# Reviewing edits to a minibinder for a T9SS type A sorting domain-containing protein

The target is a T9SS type A sorting domain-containing protein from an Ignavibacteriota bacterium.

Target sequence: MYVFIKFCISNKSTNLRKKSGKREKANVKLIVYDILGREVATLVNEKQRHGNYEVKFDARNITSGIYFYKISSGSYTEVKKMILLK

Starting binder sequence: MSRRARLLARAREALRKRRGIEIRVGDDLFKFTPRRDEKDGRYYYEVKLIDINDPKNAIELRLTEEEAENAIRGILRFFPDIKEEDFKVR

Predicted starting complex, target first:
Amino acid sequence: MYVFIKFCISNKSTNLRKKSGKREKANVKLIVYDILGREVATLVNEKQRHGNYEVKFDARNITSGIYFYKISSGSYTEVKKMILLK
Amino acid sequence: MSRRARLLARAREALRKRRGIEIRVGDDLFKFTPRRDEKDGRYYYEVKLIDINDPKNAIELRLTEEEAENAIRGILRFFPDIKEEDFKVR
């Protein structure tokens, strides 16, 4: 089972504006956690420009349940909930 | 004592007393319901994540009391804006 996770990196959310000029990249992390808060995967850990992204999560060895994924870059952080059914 | 610590203490007390717990996070509701296994008589928690705007579709997880406490600790850690009014003991 593969799950596709979409996320958006904006200049406002990453504080990339004027300081970085035209390049506007920031370090982005996307980590998946189980309902007990244990880290189960790192899906993104790289510099990204602003934009809309999609990443594939390989959940073939992940049991059905409630999961969280956390997107962070600089001072920006967002956590979302997802349900995996197998 | 911090808000998170107070809420976790309330959760632990409620779980030990086999009470239900509801935690609202935005438009989602985590619902912990005590259940009794008919075959062995042991208690467990049924946990649902419910979208308030579309409540018909939810997954159910069976957790021990200890696992339910760990789950609530994680929820409070991941969503630090949860307030006392978002946390209810049933």

Every structure and every verdict on binding here comes from computation rather than experiment.

## E67L

The first candidate puts leucine in place of E67, a glutamate in the binder's second helix that rests against the target's loop residue L36. With this edit, the binder ends up binding worse in the prediction.

No reliable pose emerges, so the new contacts cannot be read. Leucine looks like a natural partner for another leucine, but the glutamate may supply something beyond nonpolar contact. The starting design remains the incumbent.

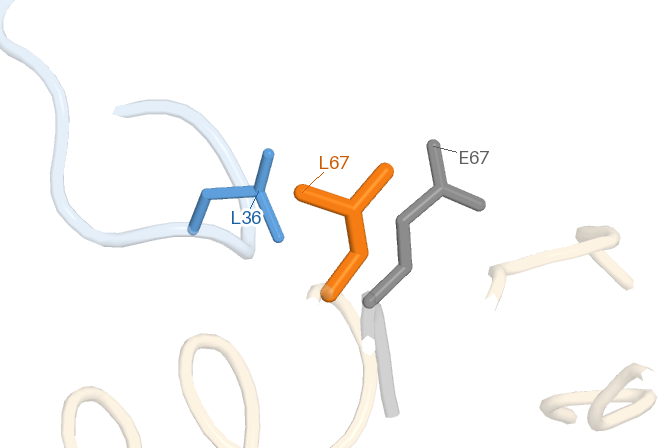
E67L beside the target's L36, with the old side chain in gray, the new one in orange and target residues in blue. The close-ups each come from a single predicted structure, whose polar contacts are dashed; the description keeps to bonds found in a majority of the models.

## F79W

The binder's F79 sits in a loop and lies against the target's strand residues F68, V79 and K81. The model says that enlarging it to tryptophan leaves the interface about as strong as before.

W79 reaches the same partners. The site seems to accommodate a larger aromatic ring without rewarding it, and the edit is not kept.

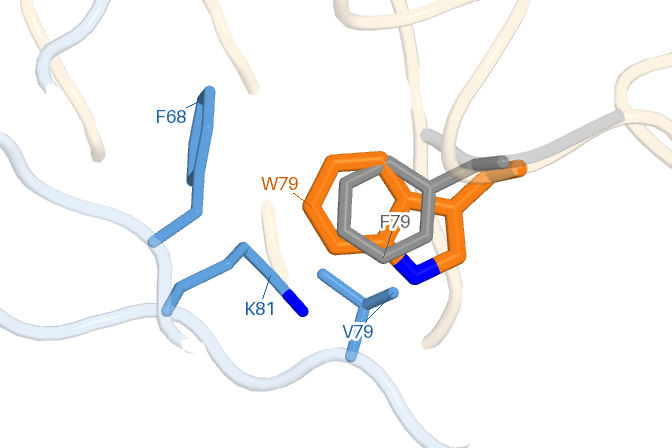
F79W with the target's F68, V79 and K81.

## V25W and I59L

V25, in the binder's first strand, only grazes the target's K81, while the binder's loop residue I59 nestles against the target's G65, I66, I83 and L85. The modelling suggests that V25W and I59L together render the binder far less potent than the incumbent.

The candidate has no dependable pose. Tryptophan may be too bulky at 25, or leucine's different branching may spoil the fit at 59, and the pairing leaves these possibilities unresolved. Both edits are dropped.

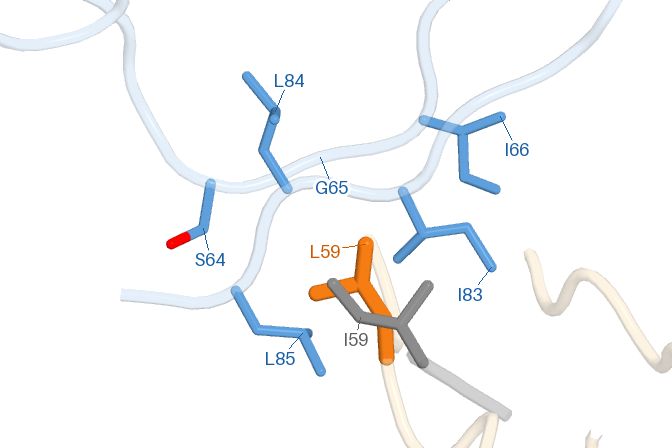
I59L with the target's S64, G65, I66, I83, L84 and L85.

## E67V

This candidate returns to the binder's E67, next to the target's L36, and substitutes valine. Carrying E67V, the binder is severely impaired in predicted binding relative to the incumbent.

Again the model cannot place the binder with confidence. Valine, like leucine, removes the charge, and it is also a poor helix former, which may add to the cost. Glutamate stays.

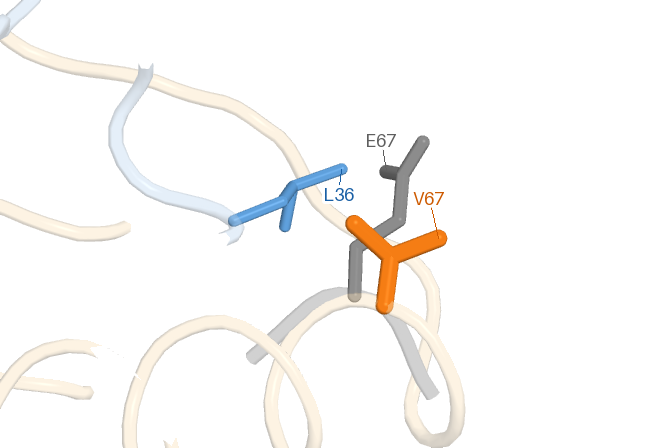
E67V beside the target's L36.

## L49Y and I59S

L49, in the binder's third strand, contacts the target's I66, K81 and I83, and the binder's I59 covers the adjoining G65, I66, I83 and L85. Introducing L49Y and I59S sharply decreases the computed affinity.

No trustworthy pose is available to inspect. Tyrosine brings bulk and a hydroxyl to a largely nonpolar patch, while serine withdraws most of the carbon that covered it. Either could be responsible, and neither is retained.

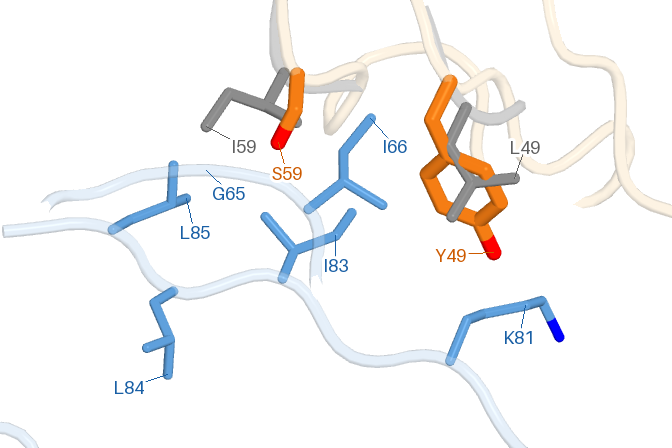
I59S and L49Y with the target's G65, I66, K81, I83, L84 and L85.

## N70R

N70, in the binder's second helix, makes only glancing contact with the target's I35 and L36. With arginine here, the binder is expected to bind much more tightly.

R70 lies along the target's L36 and hydrogen bonds to its backbone. The longer side chain probably suits this loop because it offers both a carbon stretch for the leucine and a polar tip for the main chain. The gain belongs to this single edit, and the candidate becomes the incumbent.

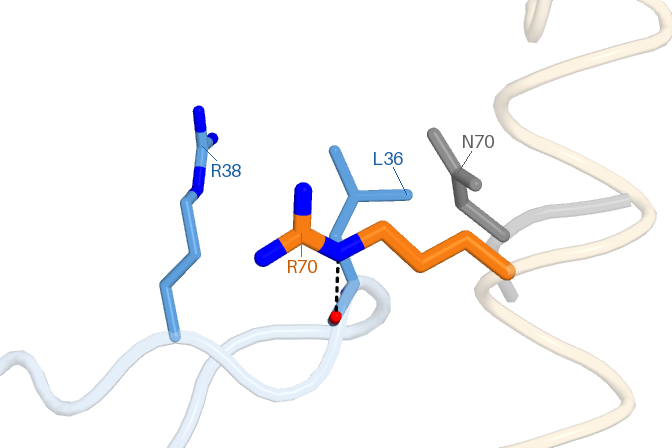
N70R with the target's L36 and R38.

## E67Q and F79Y

Both edits are conservative: the binder's E67, against the target's L36, becomes glutamine, and its F79, against the target's F68, V79 and K81, becomes tyrosine. With the pair in place, the binder ends up with weaker predicted binding than the incumbent.

Both residues keep their partners, and Y79 even adds a hydrogen bond to the backbone of the target's V79, so the contacts do not explain the decline. Losing the charge at 67 would fit the earlier results, although the tyrosine cannot be cleared. The incumbent stands.

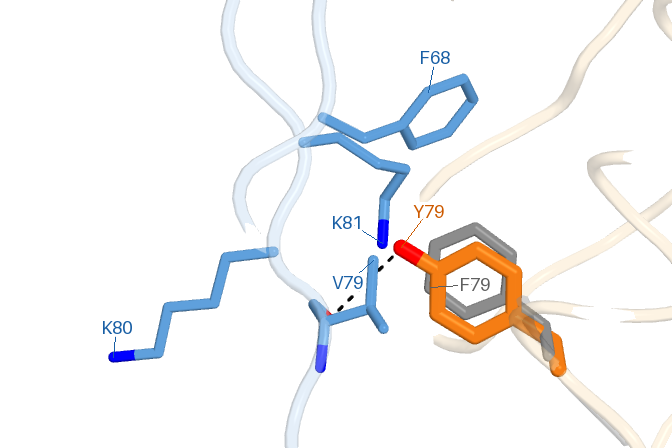
F79Y with the target's F68, V79, K80 and K81.

## L49E and L61W

The binder's L49 meets the target's I66, K81 and I83, and L61, in the binder's fourth strand, meets the target's I35, G65 and I66. According to the model, L49E with L61W greatly weakens the interface.

The binding arrangement becomes uncertain. Glutamate could in principle pair with the target's K81, but it would also put a charge beside isoleucines, and tryptophan may crowd the space at 61. The candidate is set aside with the cause undetermined.

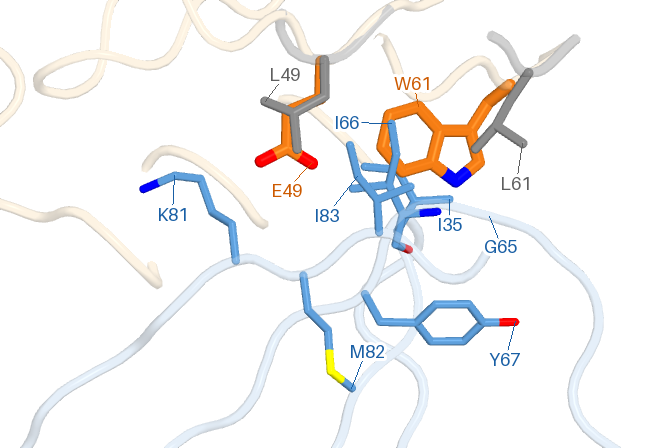
L61W and L49E, laid onto the earlier design's pose, with the target's I35, G65, I66, Y67, K81, M82 and I83.

## V47I and I59W

V47, in the binder's third strand, brushes the target's I66, while the binder's I59 now spans the target's S64, G65, I66, I83 and L85. V47I with I59W may leave the binder far less potent than the incumbent, going by the prediction.

The model finds no convincing pose. Tryptophan is much the larger change and so the likelier culprit, though it is not tested alone. The incumbent keeps both original residues.

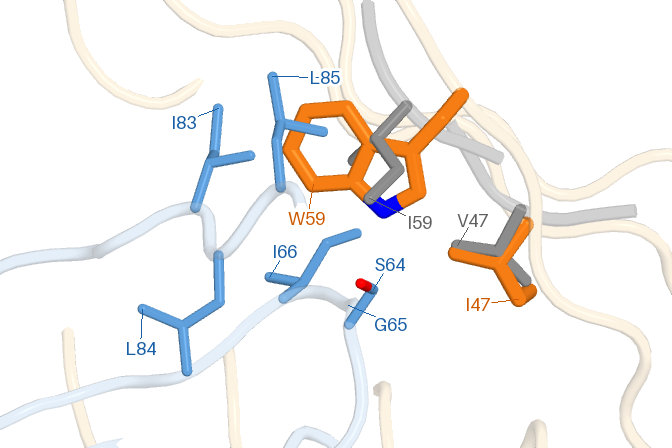
I59W and V47I with the target's S64, G65, I66, I83, L84 and L85.

## E67L alongside R70

The binder's E67, still touching the target's L36, is changed to leucine again, now with R70 about a helical turn away. Carrying this edit, the binder is heavily impaired in modelled binding compared with the incumbent.

L67 does contact the target's L36, but the binder's L61 loses touch with the target's G65. That shift hardly explains so large a drop. Every replacement tried at 67 removes the negative charge, which suggests that it helps the binder's structure or overall electrostatics. E67 is kept.

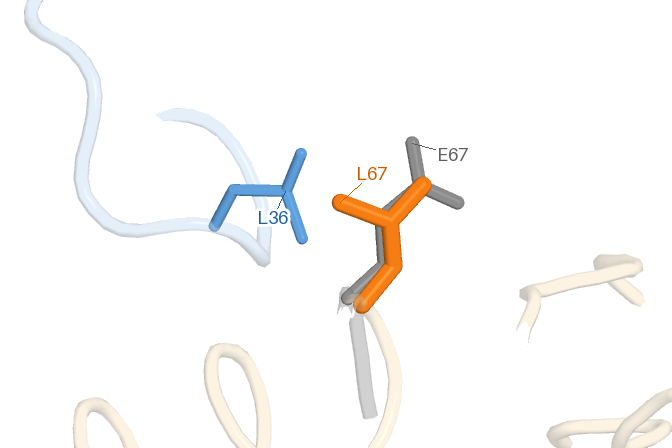
E67L beside the target's L36.

## K48R and G74I

K48, in the binder's third strand, only skims the target's I66, and G74, in its second helix, has no consistent contact with the target. Introducing K48R and G74I increases the predicted affinity.

R48 remains marginal, whereas I74 settles against the target's L36, G37 and F68. The binder's V25 also comes into firmer contact with the target's K81. The isoleucine plausibly fills space that glycine left empty and may steady the helix, but its effect is not isolated. Both edits pass into the new incumbent.

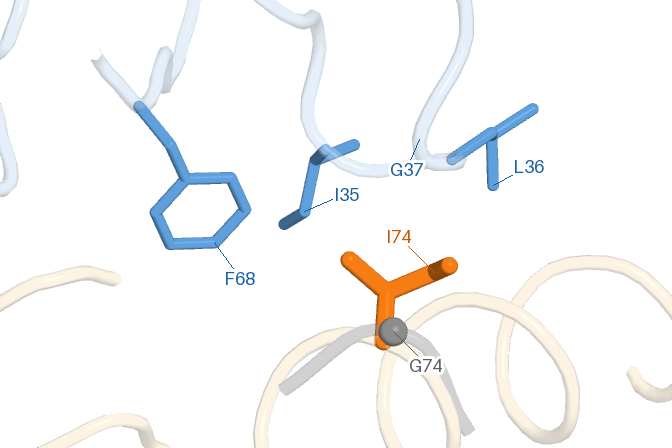
G74I with the target's I35, L36, G37 and F68.

## V25I and D28T

The binder's V25 and D28 both lean on the target's K81, and D28, in the second strand, forms a salt bridge with it. With V25I and D28T, the binder is expected to bind about as tightly as the incumbent.

T28 stays against the lysine and trades the salt bridge for a hydrogen bond. I25 only grazes it, while the binder's F30 gains contact with the target's I66. A neutral polar partner for the lysine therefore seems workable, at least in this combination. Neither edit is adopted.

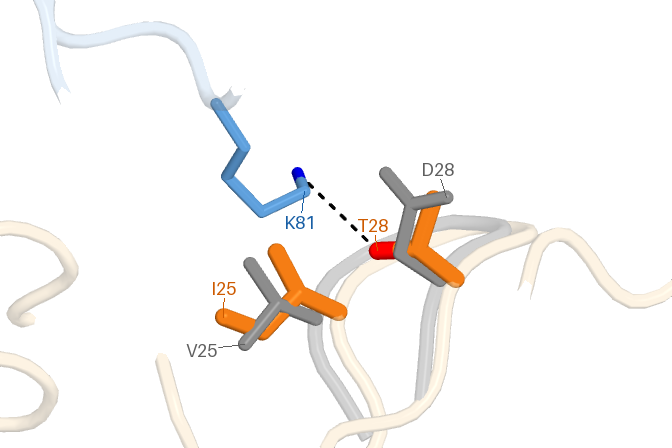
D28T and V25I around the target's K81.

## D28N and A71G

Here the binder's D28, the salt-bridge partner of the target's K81, becomes asparagine, and its A71, in the second helix against the target's I35, becomes glycine. As for this pair, the binder ends up binding worse by the model's estimate.

N28 still touches and hydrogen bonds to the lysine, much as threonine did, but G71 makes only faint contact with the target's I35 and L36. Suspicion thus leans toward the glycine, which removes a methyl group and tends to loosen helices, though asparagine may contribute. Both edits are discarded.

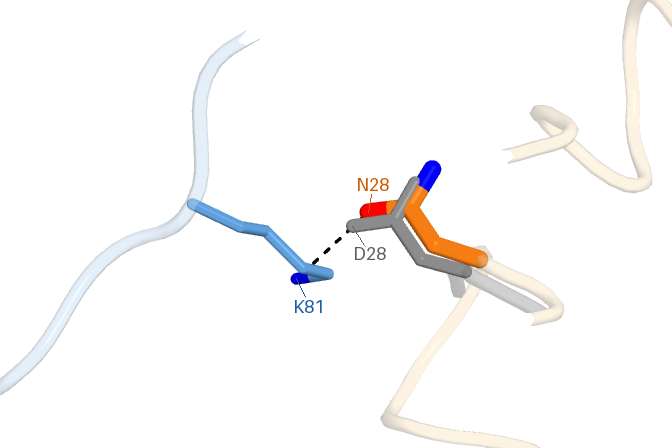
D28N beside the target's K81.

## V25A and F79Q

The binder's V25 rests on the target's K81, and its F79 covers the target's F68, V79 and K81. The model indicates that V25A with F79Q weakens the interface.

Q79 hydrogen bonds to the lysine but gives up the ring's nonpolar contacts. A25 scarcely reaches the lysine, and the binder's L49 loses it too. A hydrogen bond is probably poor compensation for this much lost packing, however the cost divides between the edits. The incumbent is unchanged.

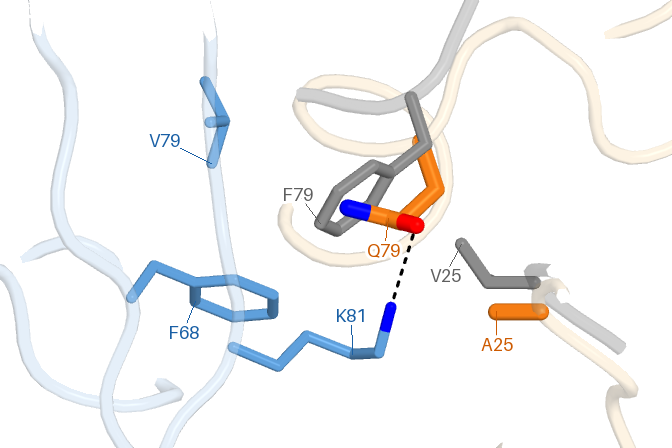
F79Q and V25A with the target's F68, V79 and K81.

## R70Q and I74T

The binder's R70 lies against the target's L36 and bonds to its backbone, while the binder's I74 contacts the target's L36, G37 and F68. R70Q and I74T may leave the binder about as potent as the incumbent, according to the computation.

Q70 preserves both of arginine's interactions, suggesting that reach and a hydrogen bond donor matter more than charge. T74 keeps isoleucine's partners, adds the target's I35, and hydrogen bonds to the backbone of the target's L36 and G37. The binder's V25, meanwhile, slips from the target's K81. The pair looks like a viable alternative but is not carried forward.

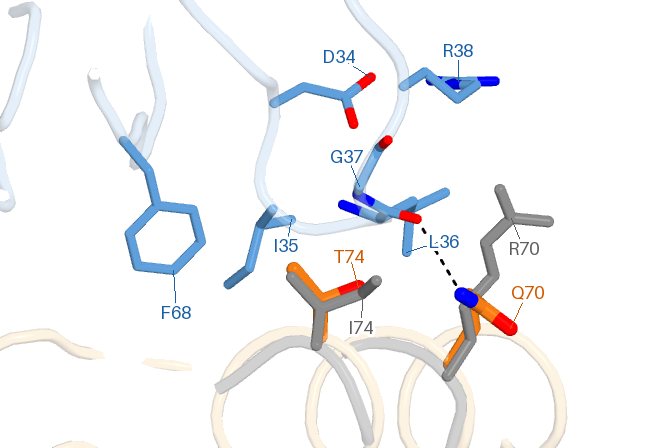
I74T and R70Q with the target's D34, I35, L36, G37, R38 and F68.

## V47I

The binder's V47, in light contact with the target's I35 and I66, now becomes isoleucine on its own. Carrying V47I, the binder is essentially unchanged in predicted binding.

I47 merely brushes the target's I66, and the binder's V25 and L61 lose their contacts with the target's K81 and I35, respectively. The edit is not kept, but its mildness supports the inference that I59W drove the earlier drop.

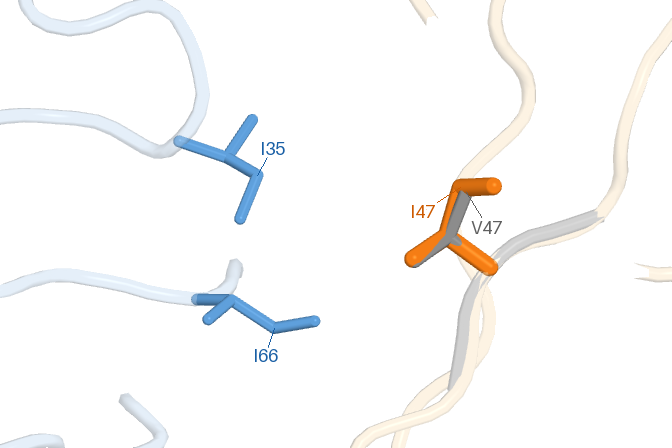
V47I with the target's I35 and I66.

## The final design

The best design overall carries K48R, N70R and G74I. It has a confidently modelled interface and is predicted to bind far better than the starting design.

Final binder sequence: MSRRARLLARAREALRKRRGIEIRVGDDLFKFTPRRDEKDGRYYYEVRLIDINDPKNAIELRLTEEEAERAIRIILRFFPDIKEEDFKVR

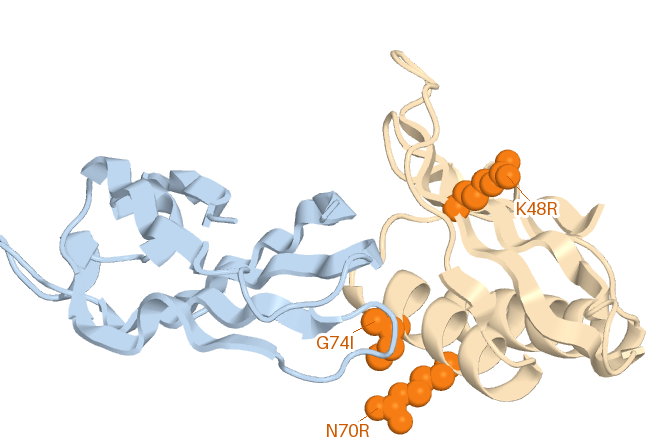
The whole final complex, with the target in pale blue, the binder in pale orange and the side chains that differ from the start as orange spheres.

## What this target wants from a binder

The predictions favor a binder helix that engages both the side chains and the backbone of the target's I35, L36 and G37. Binder position 70 does well with a long hydrogen bond donor and 74 with a branched side chain: arginine with isoleucine, or glutamine with threonine. Alanine at 71 and glutamate at 67 are best retained, and nonpolar replacements at 67 should be avoided.

Over the target's G65, I66 and I83, the predictions favor the binder's aliphatic L49, I59 and L61. Every candidate altering them fares far worse in the model, always with paired edits, so bulky or polar substitutions there are risky.

Around the target's F68, V79 and K81, the modelled interface relies on the binder's aromatic F30, F78 and F79, although only 79 is varied. Tryptophan is tolerated there, while candidates with tyrosine or glutamine lose ground alongside other edits. The target's K81 appears to suit nonpolar contact along its chain, as from the binder's V25, and an acidic or hydroxyl partner at binder position 28. Trading established packing for an extra hydrogen bond is not something the predictions favor.